The target is an OmpR/PhoB-type domain-containing protein from Coriobacteriia. Domains of this family typically bind DNA in bacterial response regulators.

Target: MRTNRTNIAITPAEAAELSSALFSSGSAAALELAPVFADIASGRLTAIELAVAGSQTSAAAEPIVIDGLAIDLASRTVKVSGAPVSLTPKEFDILAFLASNRGTVFSKEEIYRAVWQDEYLLDDSNIMAFVRKIRKKIEPEPDNPRYLLTVWGVGYKMAE

The binder was a 64-residue minibinder with two helices lying against the target.

Starting design: SRRERFERHLRQKQDDYREVLRLIEEQEAAGVDSEESENYLALMRERKTAIEVVIAALKKRLAQ

In silico complex, binder last:
Amino acid sequence: MRTNRTNIAITPAEAAELSSALFSSGSAAALELAPVFADIASGRLTAIELAVAGSQTSAAAEPIVIDGLAIDLASRTVKVSGAPVSLTPKEFDILAFLASNRGTVFSKEEIYRAVWQDEYLLDDSNIMAFVRKIRKKIEPEPDNPRYLLTVWGVGYKMAE
Amino acid sequence: SRRERFERHLRQKQDDYREVLRLIEEQEAAGVDSEESENYLALMRERKTAIEVVIAALKKRLAQ
């Protein structure tokens, strides 16, 4: 049986209206979703995927591929030019976050909050050290990166 | 707790609001002289209004 997928485009205004309605709900599920639509409204998120628990979604089922870099979110594996690369759990979480939101620039604080579940520790060198370690493992030339890019004065992004 | 999460999210949206205001001001100062810059500014103004709605909703929820 084929699964049906629907892509729905919404404006910032529509996302804000949905978020407002969800924040007004007494439903636990609605209150978990309300901040997600708030992030869409503000531009922190550009896309989401919703699926029935236990079903397979196309975004979760397919690797993220950027030239020779392949990231499989489901199996938590990374390949560079077909060769597997071993990342620590936090290295993978950072890479996966950026790759799932490629083209968007995130500050060190935003990356930390996303990966450490909204807890912020004042240790900005921690993110820089993780980025350096990731680059050593995935970049052909870590000092001249092609995948994990620095946007000076702002933060980091994954190449499109 | 959920209340603490929403308070943090409210602060985040207030930060987002200030950032979008800064981006609008920068683009207006740089000039609106292309379709690209016009579309960007329109999007930022739409986001500004959308964030206002979200902040109001969060404040209302937290007041309960």

The site on the target was mixed. One set of helices offered a mostly greasy surface, P12, A16, F23, L31, P35 and A38, edged by the polar S20 and S42 and the acidic D39, with the basic R44 in a nearby loop. Another helix carried E109, E110 and R113. At the start, binder helix 1 placed R2 and F6 on L31, K13 beside D39, and D16 against R44, while helix 2 laid E46, R47 and A50 on P12, V53 and V54 on A16, and L58 on F23. Every structure and outcome described here is a prediction model's reading of the interface, computed and never measured at the bench.

The first trial paired K13N with R47Y. In the parent sequence, binder K13 formed a salt bridge with target D39 and rested on A38 and S42, while R47 covered P12. Computed for K13N with R47Y: far weaker binding to the target. The parent sequence stayed. The model offered no trustworthy placement for the variant, so its contacts cannot be read. One plausible factor is that asparagine has no charge with which to answer D39.

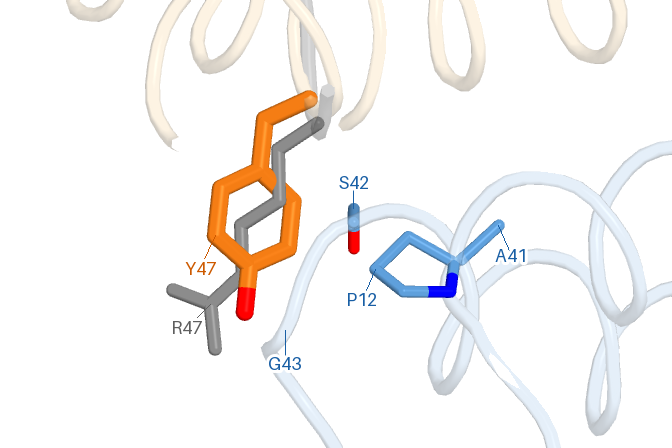
Close-up of R47Y on the binder, old side chain gray and new one orange, with target residues P12, A41, S42 and G43 in blue. The close-ups each come from a single predicted structure, whose polar contacts are dashed; some don't hold up in repeat predictions, and the text doesn't count them.

The next trial combined D16Y and A50M. D16 had hydrogen-bonded to target S42 and formed a salt bridge with R44; A50 was a small contact on P12. The variant's engagement with the target likely fades, and by a large margin, so the parent sequence was kept. Again the predicted pose was too uncertain to interpret. Tyrosine cannot supply the negative charge that had faced R44, which may have contributed, though the larger residue at 50 may have too.

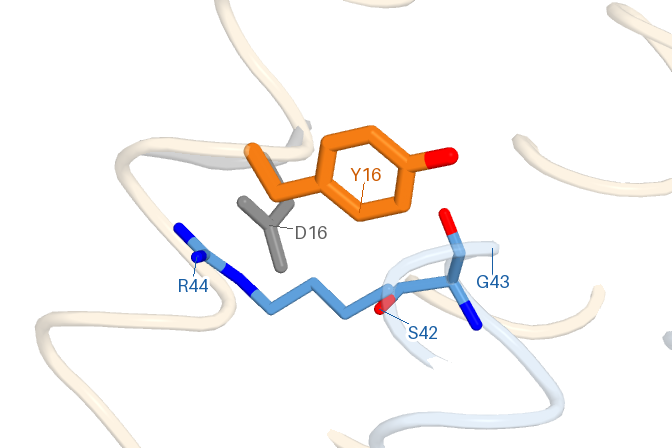
Close-up of D16Y, laid onto the earlier design's pose, with target residues S42, G43 and R44.

Trial three brought in R2L and E19I. R2 had rested on target L31, and E19 had no lasting contact. The model rendered this binder stickier toward the target, a plain predicted gain, and both substitutions were carried forward. I19 now lay against E109, while L2 only grazed L31. Elsewhere, D16 gained a salt bridge with R113 and R22 one with E109, though Q12 lost its hydrogen bond to R44. Removing a negative charge near E109 may have helped, but the two changes were not separated.

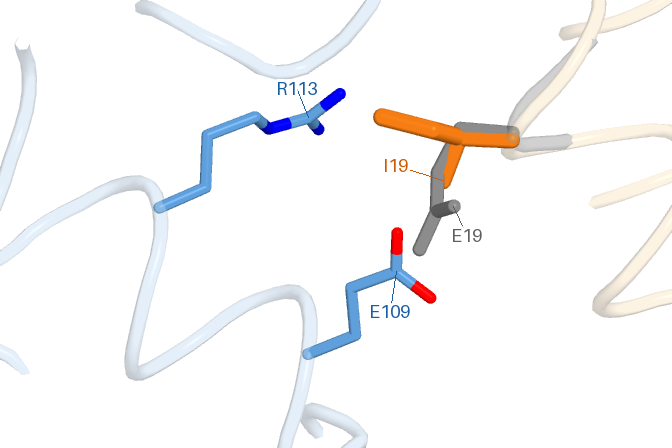
Close-up of E19I, with the old binder laid onto the new pose and target residues E109 and R113 drawn.

Trial four tested R5H and K13R on the new parent sequence. R5 had paired with target E32; K13 bridged to D39, hydrogen-bonded to S42 and touched A38. Looking at R5H with K13R, the predicted binding verdict was unfavorable, and neither was kept. H5 only brushed F23 and L31. R13 kept the D39 salt bridge but lost its contacts with S42, and R61 on helix 2 let go of L31. The loss of the R5–E32 charge pair probably mattered, since histidine is at best weakly charged.

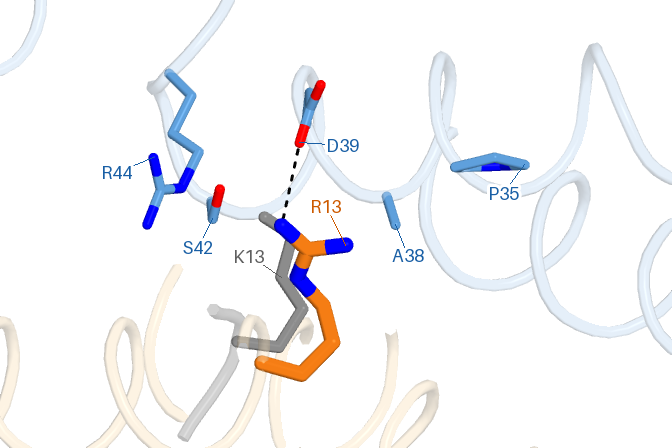
Close-up of K13R, with target residues P35, A38, D39, S42 and R44.

Next came L2Q and E46R. L2 had lightly touched L31, and E46 had sat on P12. Computed for L2Q with E46R: weaker binding to the target. The parent sequence stood. The binder settled in a different pose, with Q2 free of the target and R46 against Q117 instead of P12. Polar glutamine is a poorer match for greasy L31, but with the whole pose altered, neither substitution can be singled out.

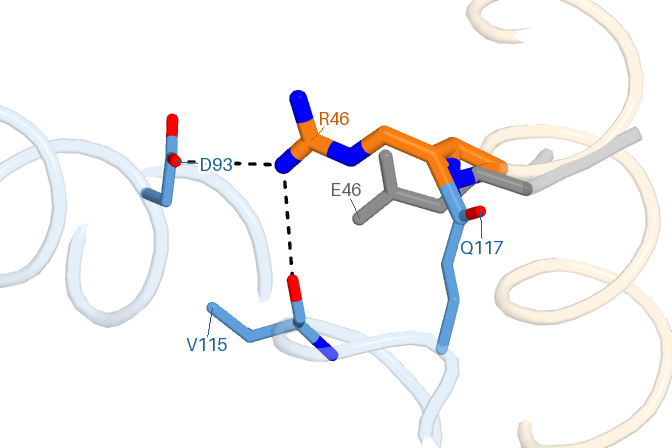
Close-up of E46R, with the old binder laid onto the new pose and target residues D93, V115 and Q117 drawn.

Trial six changed K13 to tyrosine and A57 to serine. K13 had its salt bridge to D39 and contacts with A38 and S42; A57 sat on S20. The variant's engagement with the target likely remains steady, so the parent sequence was retained. Y13 hydrogen-bonded to D39 and to the backbone of P35 while still covering A38, and S57 added a hydrogen bond to S20. These new polar contacts may have offset the lost charge pair.

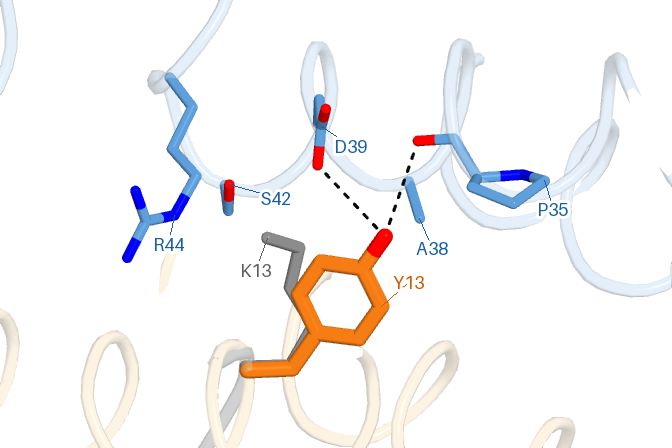
Close-up of K13Y, with target residues P35, A38, D39, S42 and R44.

The following trial shortened two side chains, L2A and V54A. L2 had grazed L31, while V54 had filled space against A16 and A38. The model rendered this variant much less sticky toward the target, and the parent sequence was unchanged. No reliable pose emerged, so the lost contacts cannot be listed. Alanine offers less greasy surface at both places, a likely handicap on this part of the target.

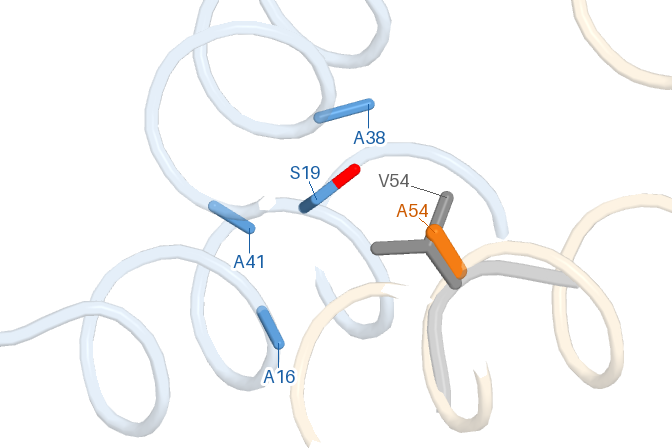
Close-up of V54A, laid onto the earlier design's pose, with target residues A16, S19, A38 and A41.

Trial eight joined Q27L, N39A and L58M. Q27 had skimmed G153 and V154, N39 had no lasting target contact, and L58 had covered F23. Looking at the three together, the predicted verdict was strongly favorable, and all three entered the parent sequence. Yet L27 and M58 touched the same residues as before, and A39 still touched nothing. L23 gained S107, while D16 eased off R44 and R61 lost its hydrogen bond to the backbone of S25. The contacts do not account for so large a gain.

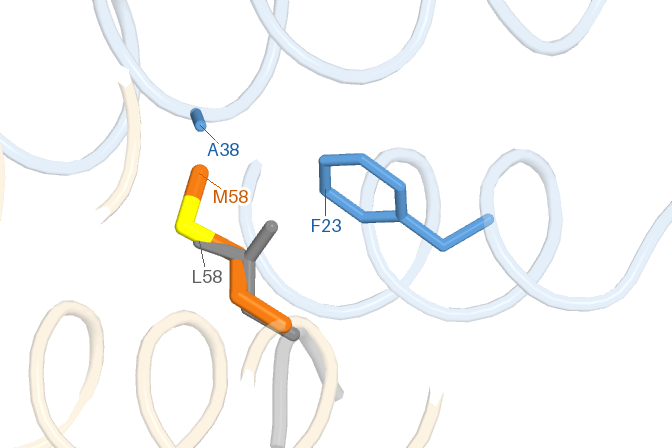
Close-up of L58M, with target residues F23 and A38.

Trial nine tested K13L, I19E and R47I. K13 held D39 by a salt bridge, I19 brushed E109 and R113, and R47 combined packing on P12 and G43 with a salt bridge to E110. Computed for this trio: far weaker binding to the target. The parent sequence remained. L13 barely reached A38 and S42, E19 found no lasting partner, and I47 kept P12 but not E110. The pose shifted, and D16 lost its salt bridge with R113. The loss of several charge pairs is a likely reason.

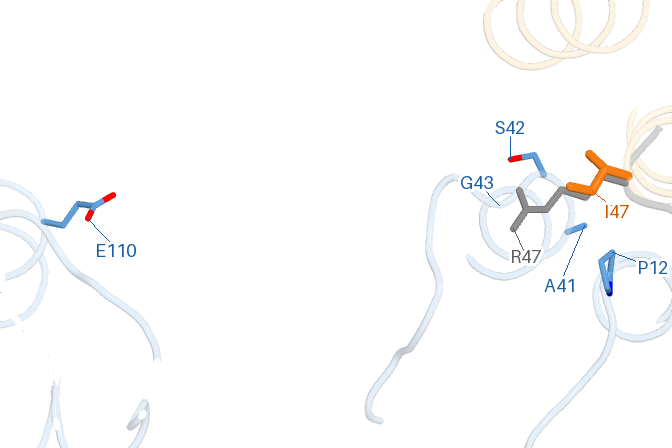
Close-up of R47I, with target residues P12, A41, S42, G43 and E110.

D16L and R61Q followed. D16 had salt bridges with R44 and R113 and a hydrogen bond to S42, despite lying near the like-charged D39; R61 rested on L31. The variant's engagement with the target likely fades sharply, and the parent sequence was kept. The binder took up a different pose in which L16 met nothing lasting and Q61 hydrogen-bonded to the backbone of V105. Leucine cannot pair with the two arginines, which probably hurt, although R61Q may share the blame.

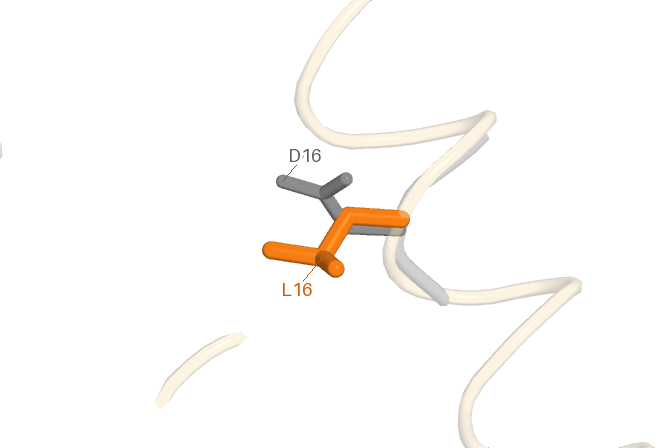
Close-up of D16L, with the old binder laid onto the new pose and no target residue near enough to be drawn.

In the next trial, Q12H and D15K altered the outer side of helix 1. Q12 had lain against R44, and D15 had no lasting contact. The model rendered the binder no more or less sticky toward the target, so the parent sequence carried on. H12 still lay against R44, and K15 reached Y120. That extra contact brought no predicted benefit, perhaps because it sits at the rim.

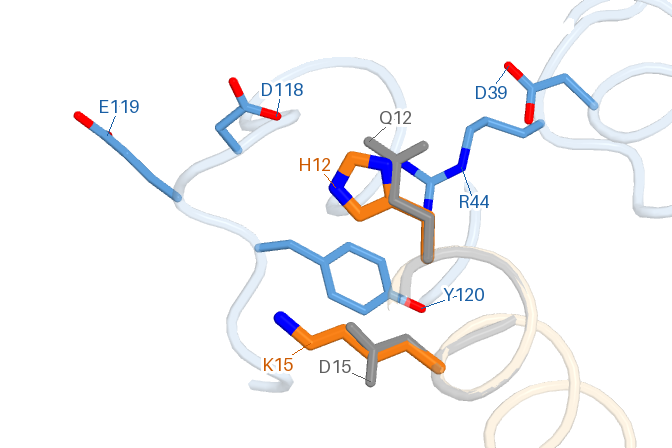
Close-up of Q12H and D15K, with target residues D39, R44, D118, E119 and Y120.

Trial twelve combined R22A, L23I and M58W. R22 had a salt bridge with E109, L23 touched S107 and E110, and M58 covered F23. Looking at this set, the predicted binding verdict was neutral, and the parent sequence was not replaced. W58 spread over F23, A34, P35 and A38, and I23 added E109, but A22 lost its charge pair, V54 left A38 and A57 left S20. The tryptophan's broad aromatic surface may have gained about as much as was given up elsewhere.

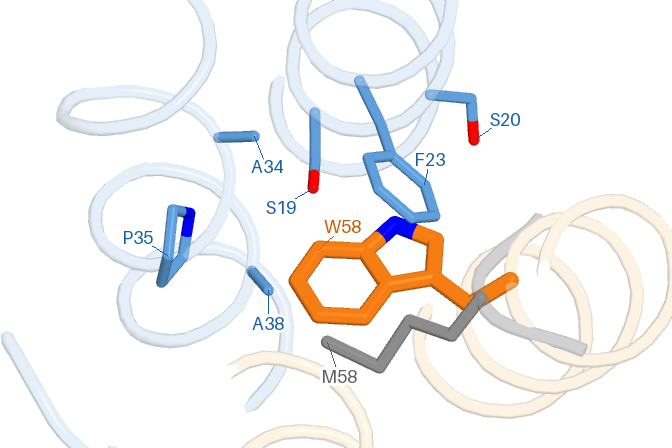
Close-up of M58W, with target residues S19, S20, F23, A34, P35 and A38.

Trial thirteen brought E26N and A57L. E26 sat near the like-charged E109, and A57 rested on S20. Computed for E26N with A57L: weaker binding to the target. Neither was adopted. N26 grazed E109, and L57 added F23 to S20, but R22 lost its salt bridge with E109, E46 left P12 and V53 left A16. The bulkier leucine may have disturbed the close fit of helix 2, though the pair was never split.

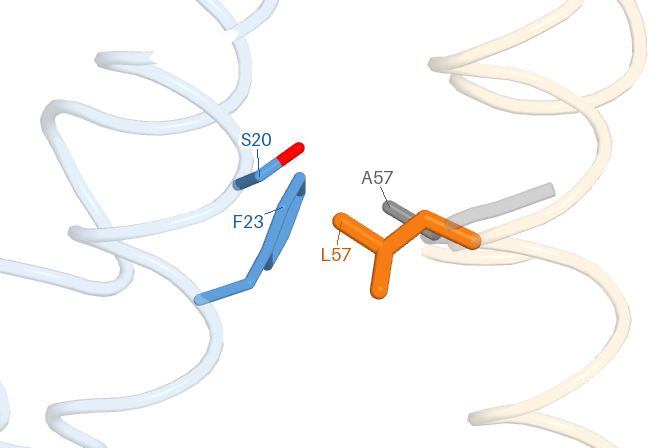
Close-up of A57L, with target residues S20 and F23.

M44H and R47W were tried next. M44 had only skimmed E110, while R47 touched P12 and G43 and formed a salt bridge with E110. The variant's engagement with the target likely fades by a wide margin, and the parent sequence held. H44 now hydrogen-bonded to E110, and W47 spread over P12, S42, G43 and F106, yet Y40 lost its own hydrogen bond to E110. More contact did not mean a better prediction; losing R47's positive charge beside E110 is one likely cost.

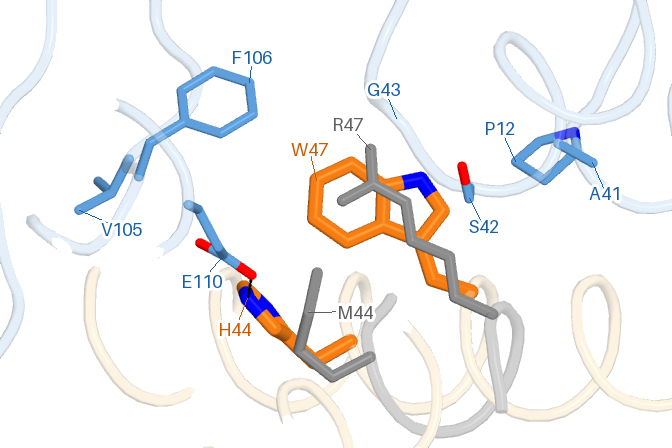
Close-up of R47W and M44H, with target residues P12, A41, S42, G43, V105, F106 and E110.

Trial fifteen joined F6I and M44Q. F6 had packed against F23, and M44 had skimmed E110. The model rendered the binder stickier toward the target, a plain predicted gain, and both substitutions joined the parent sequence. I6 touched F23 only lightly and Q44 still skimmed E110, while L2 settled more firmly on L31. That one improved greasy contact may have helped, but the contacts explain the gain only in part.

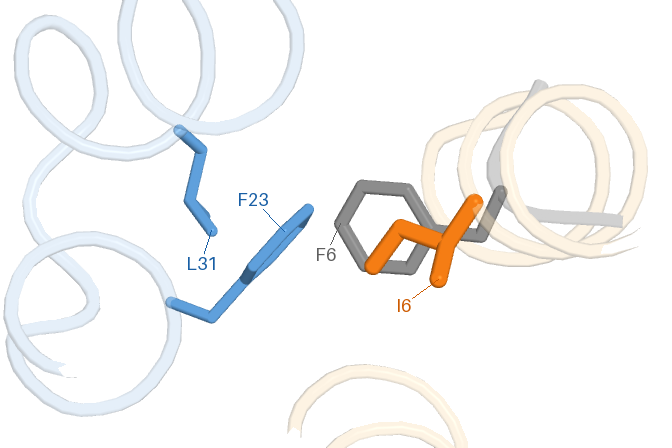
Close-up of F6I, with target residues F23 and L31.

E26H and L27S came next. E26 lay near E109, and L27 brushed G153 and V154. Looking at E26H with L27S, the predicted binding verdict was unfavorable, and the parent sequence stayed. H26 grazed E109, S27 lost its target contact, and L23, Y40 and Q44 each gained one with E109 or E110. Serine's small polar side chain suits V154 less well than leucine, a possible reason despite those gains.

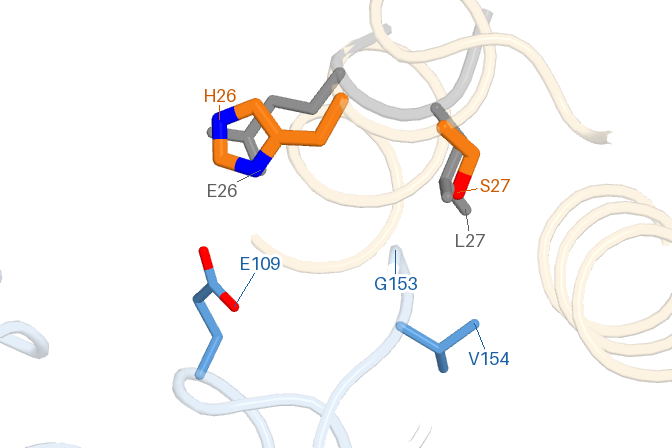
Close-up of E26H and L27S, with target residues E109, G153 and V154.

Q12E and L23M followed. Q12 had lain on R44, and L23 had touched S107 and E110. Computed for Q12E with L23M: weaker binding to the target. The parent sequence was retained. E12 ended near D39 rather than on R44, M23 kept only S107, and I6, I19 and Y40 gained contacts elsewhere. Placing one negative charge near another is the likeliest drawback, though L23M was not tested apart.

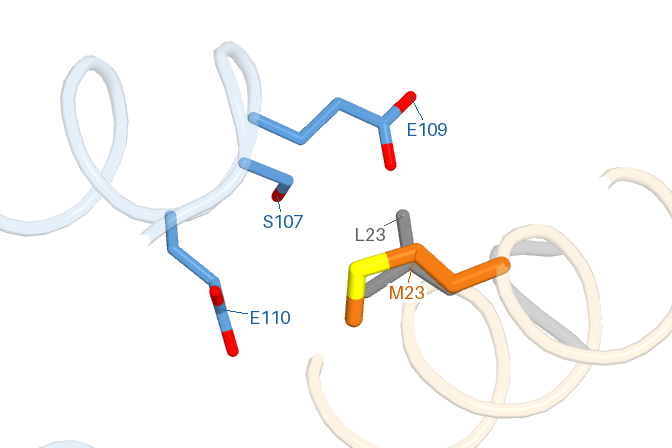
Close-up of L23M, with target residues S107, E109 and E110.

Another trial combined K13L, Q44M and R47I. K13 had its salt bridge with D39, Q44 skimmed E110, and R47 joined its salt bridge with E110 to packing on P12, S42 and G43. The variant's engagement with the target likely fades severely, and the parent sequence was left as it was. L13 barely touched A38 and S42, M44 still skimmed E110, and I47 kept P12 and S42 without the charge pair. Losing both salt bridges probably weighed heavily.

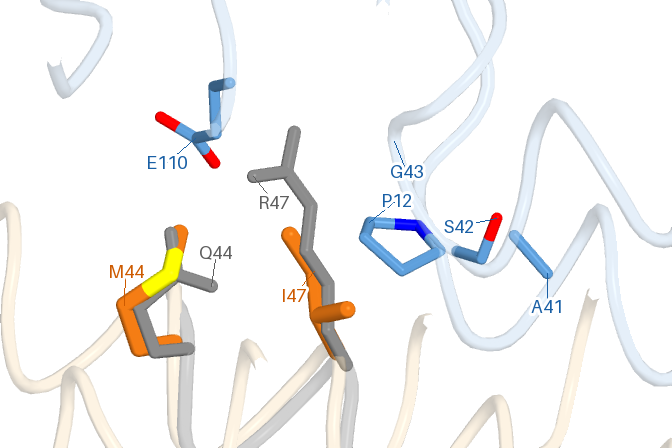
Close-up of R47I and Q44M, with target residues P12, A41, S42, G43 and E110.

That closed the series. The best design was the parent sequence from trial fifteen, carrying R2L, F6I, E19I, Q27L, N39A, M44Q and L58M, and it was predicted to bind far better than the starting design.

Final design: SLRERIERHLRQKQDDYRIVLRLIEELEAAGVDSEESEAYLALQRERKTAIEVVIAAMKKRLAQ

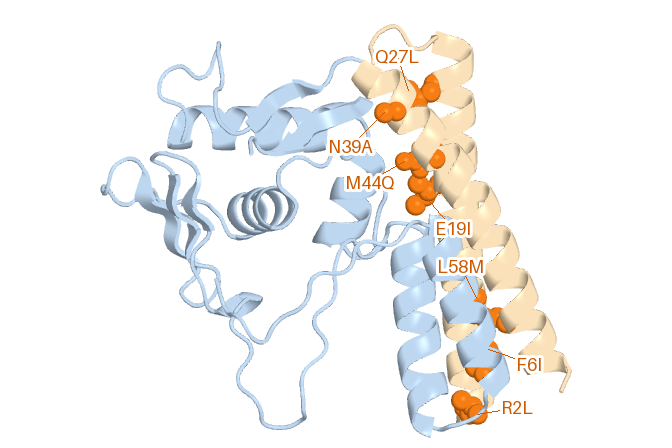
The whole final complex, target pale blue and binder pale orange, with the side chains that differ from the start shown as orange spheres.

For the next binder against this target, the predictions favor pairing charges at the edges of the site and keeping a close greasy fit between them. Position 13 should answer D39: lysine did so best, tyrosine held level through hydrogen bonds, and variants with asparagine or leucine fell far behind. Position 16 favors aspartate, facing R44 and R113. Position 47 favors arginine, which covers P12 and also pairs with E110; tyrosine, isoleucine and tryptophan all came with large predicted losses. Each of these substitutions had company, so the evidence is consistent rather than isolated.

On the greasy stretch, leucine at 2 suits L31, valine at 54 suits A16 and A38, and methionine at 58 suits F23, where tryptophan was no better. Position 57 should stay small beside S20: serine was tolerated, while leucine came with a loss. Leucine at 27 and isoleucine at 19 belonged to improved designs, and the variants that made them polar or acidic again did worse.

What to avoid is an added acid near D39, a greasy replacement for a paired charge, and the assumption that more contact means stronger binding. Both the tryptophan at 47 and the lysine at 15 gained contacts without any predicted benefit. The two improvements at positions 6 and 44 came together, so isoleucine and glutamine there deserve separate tests before either is treated as a rule.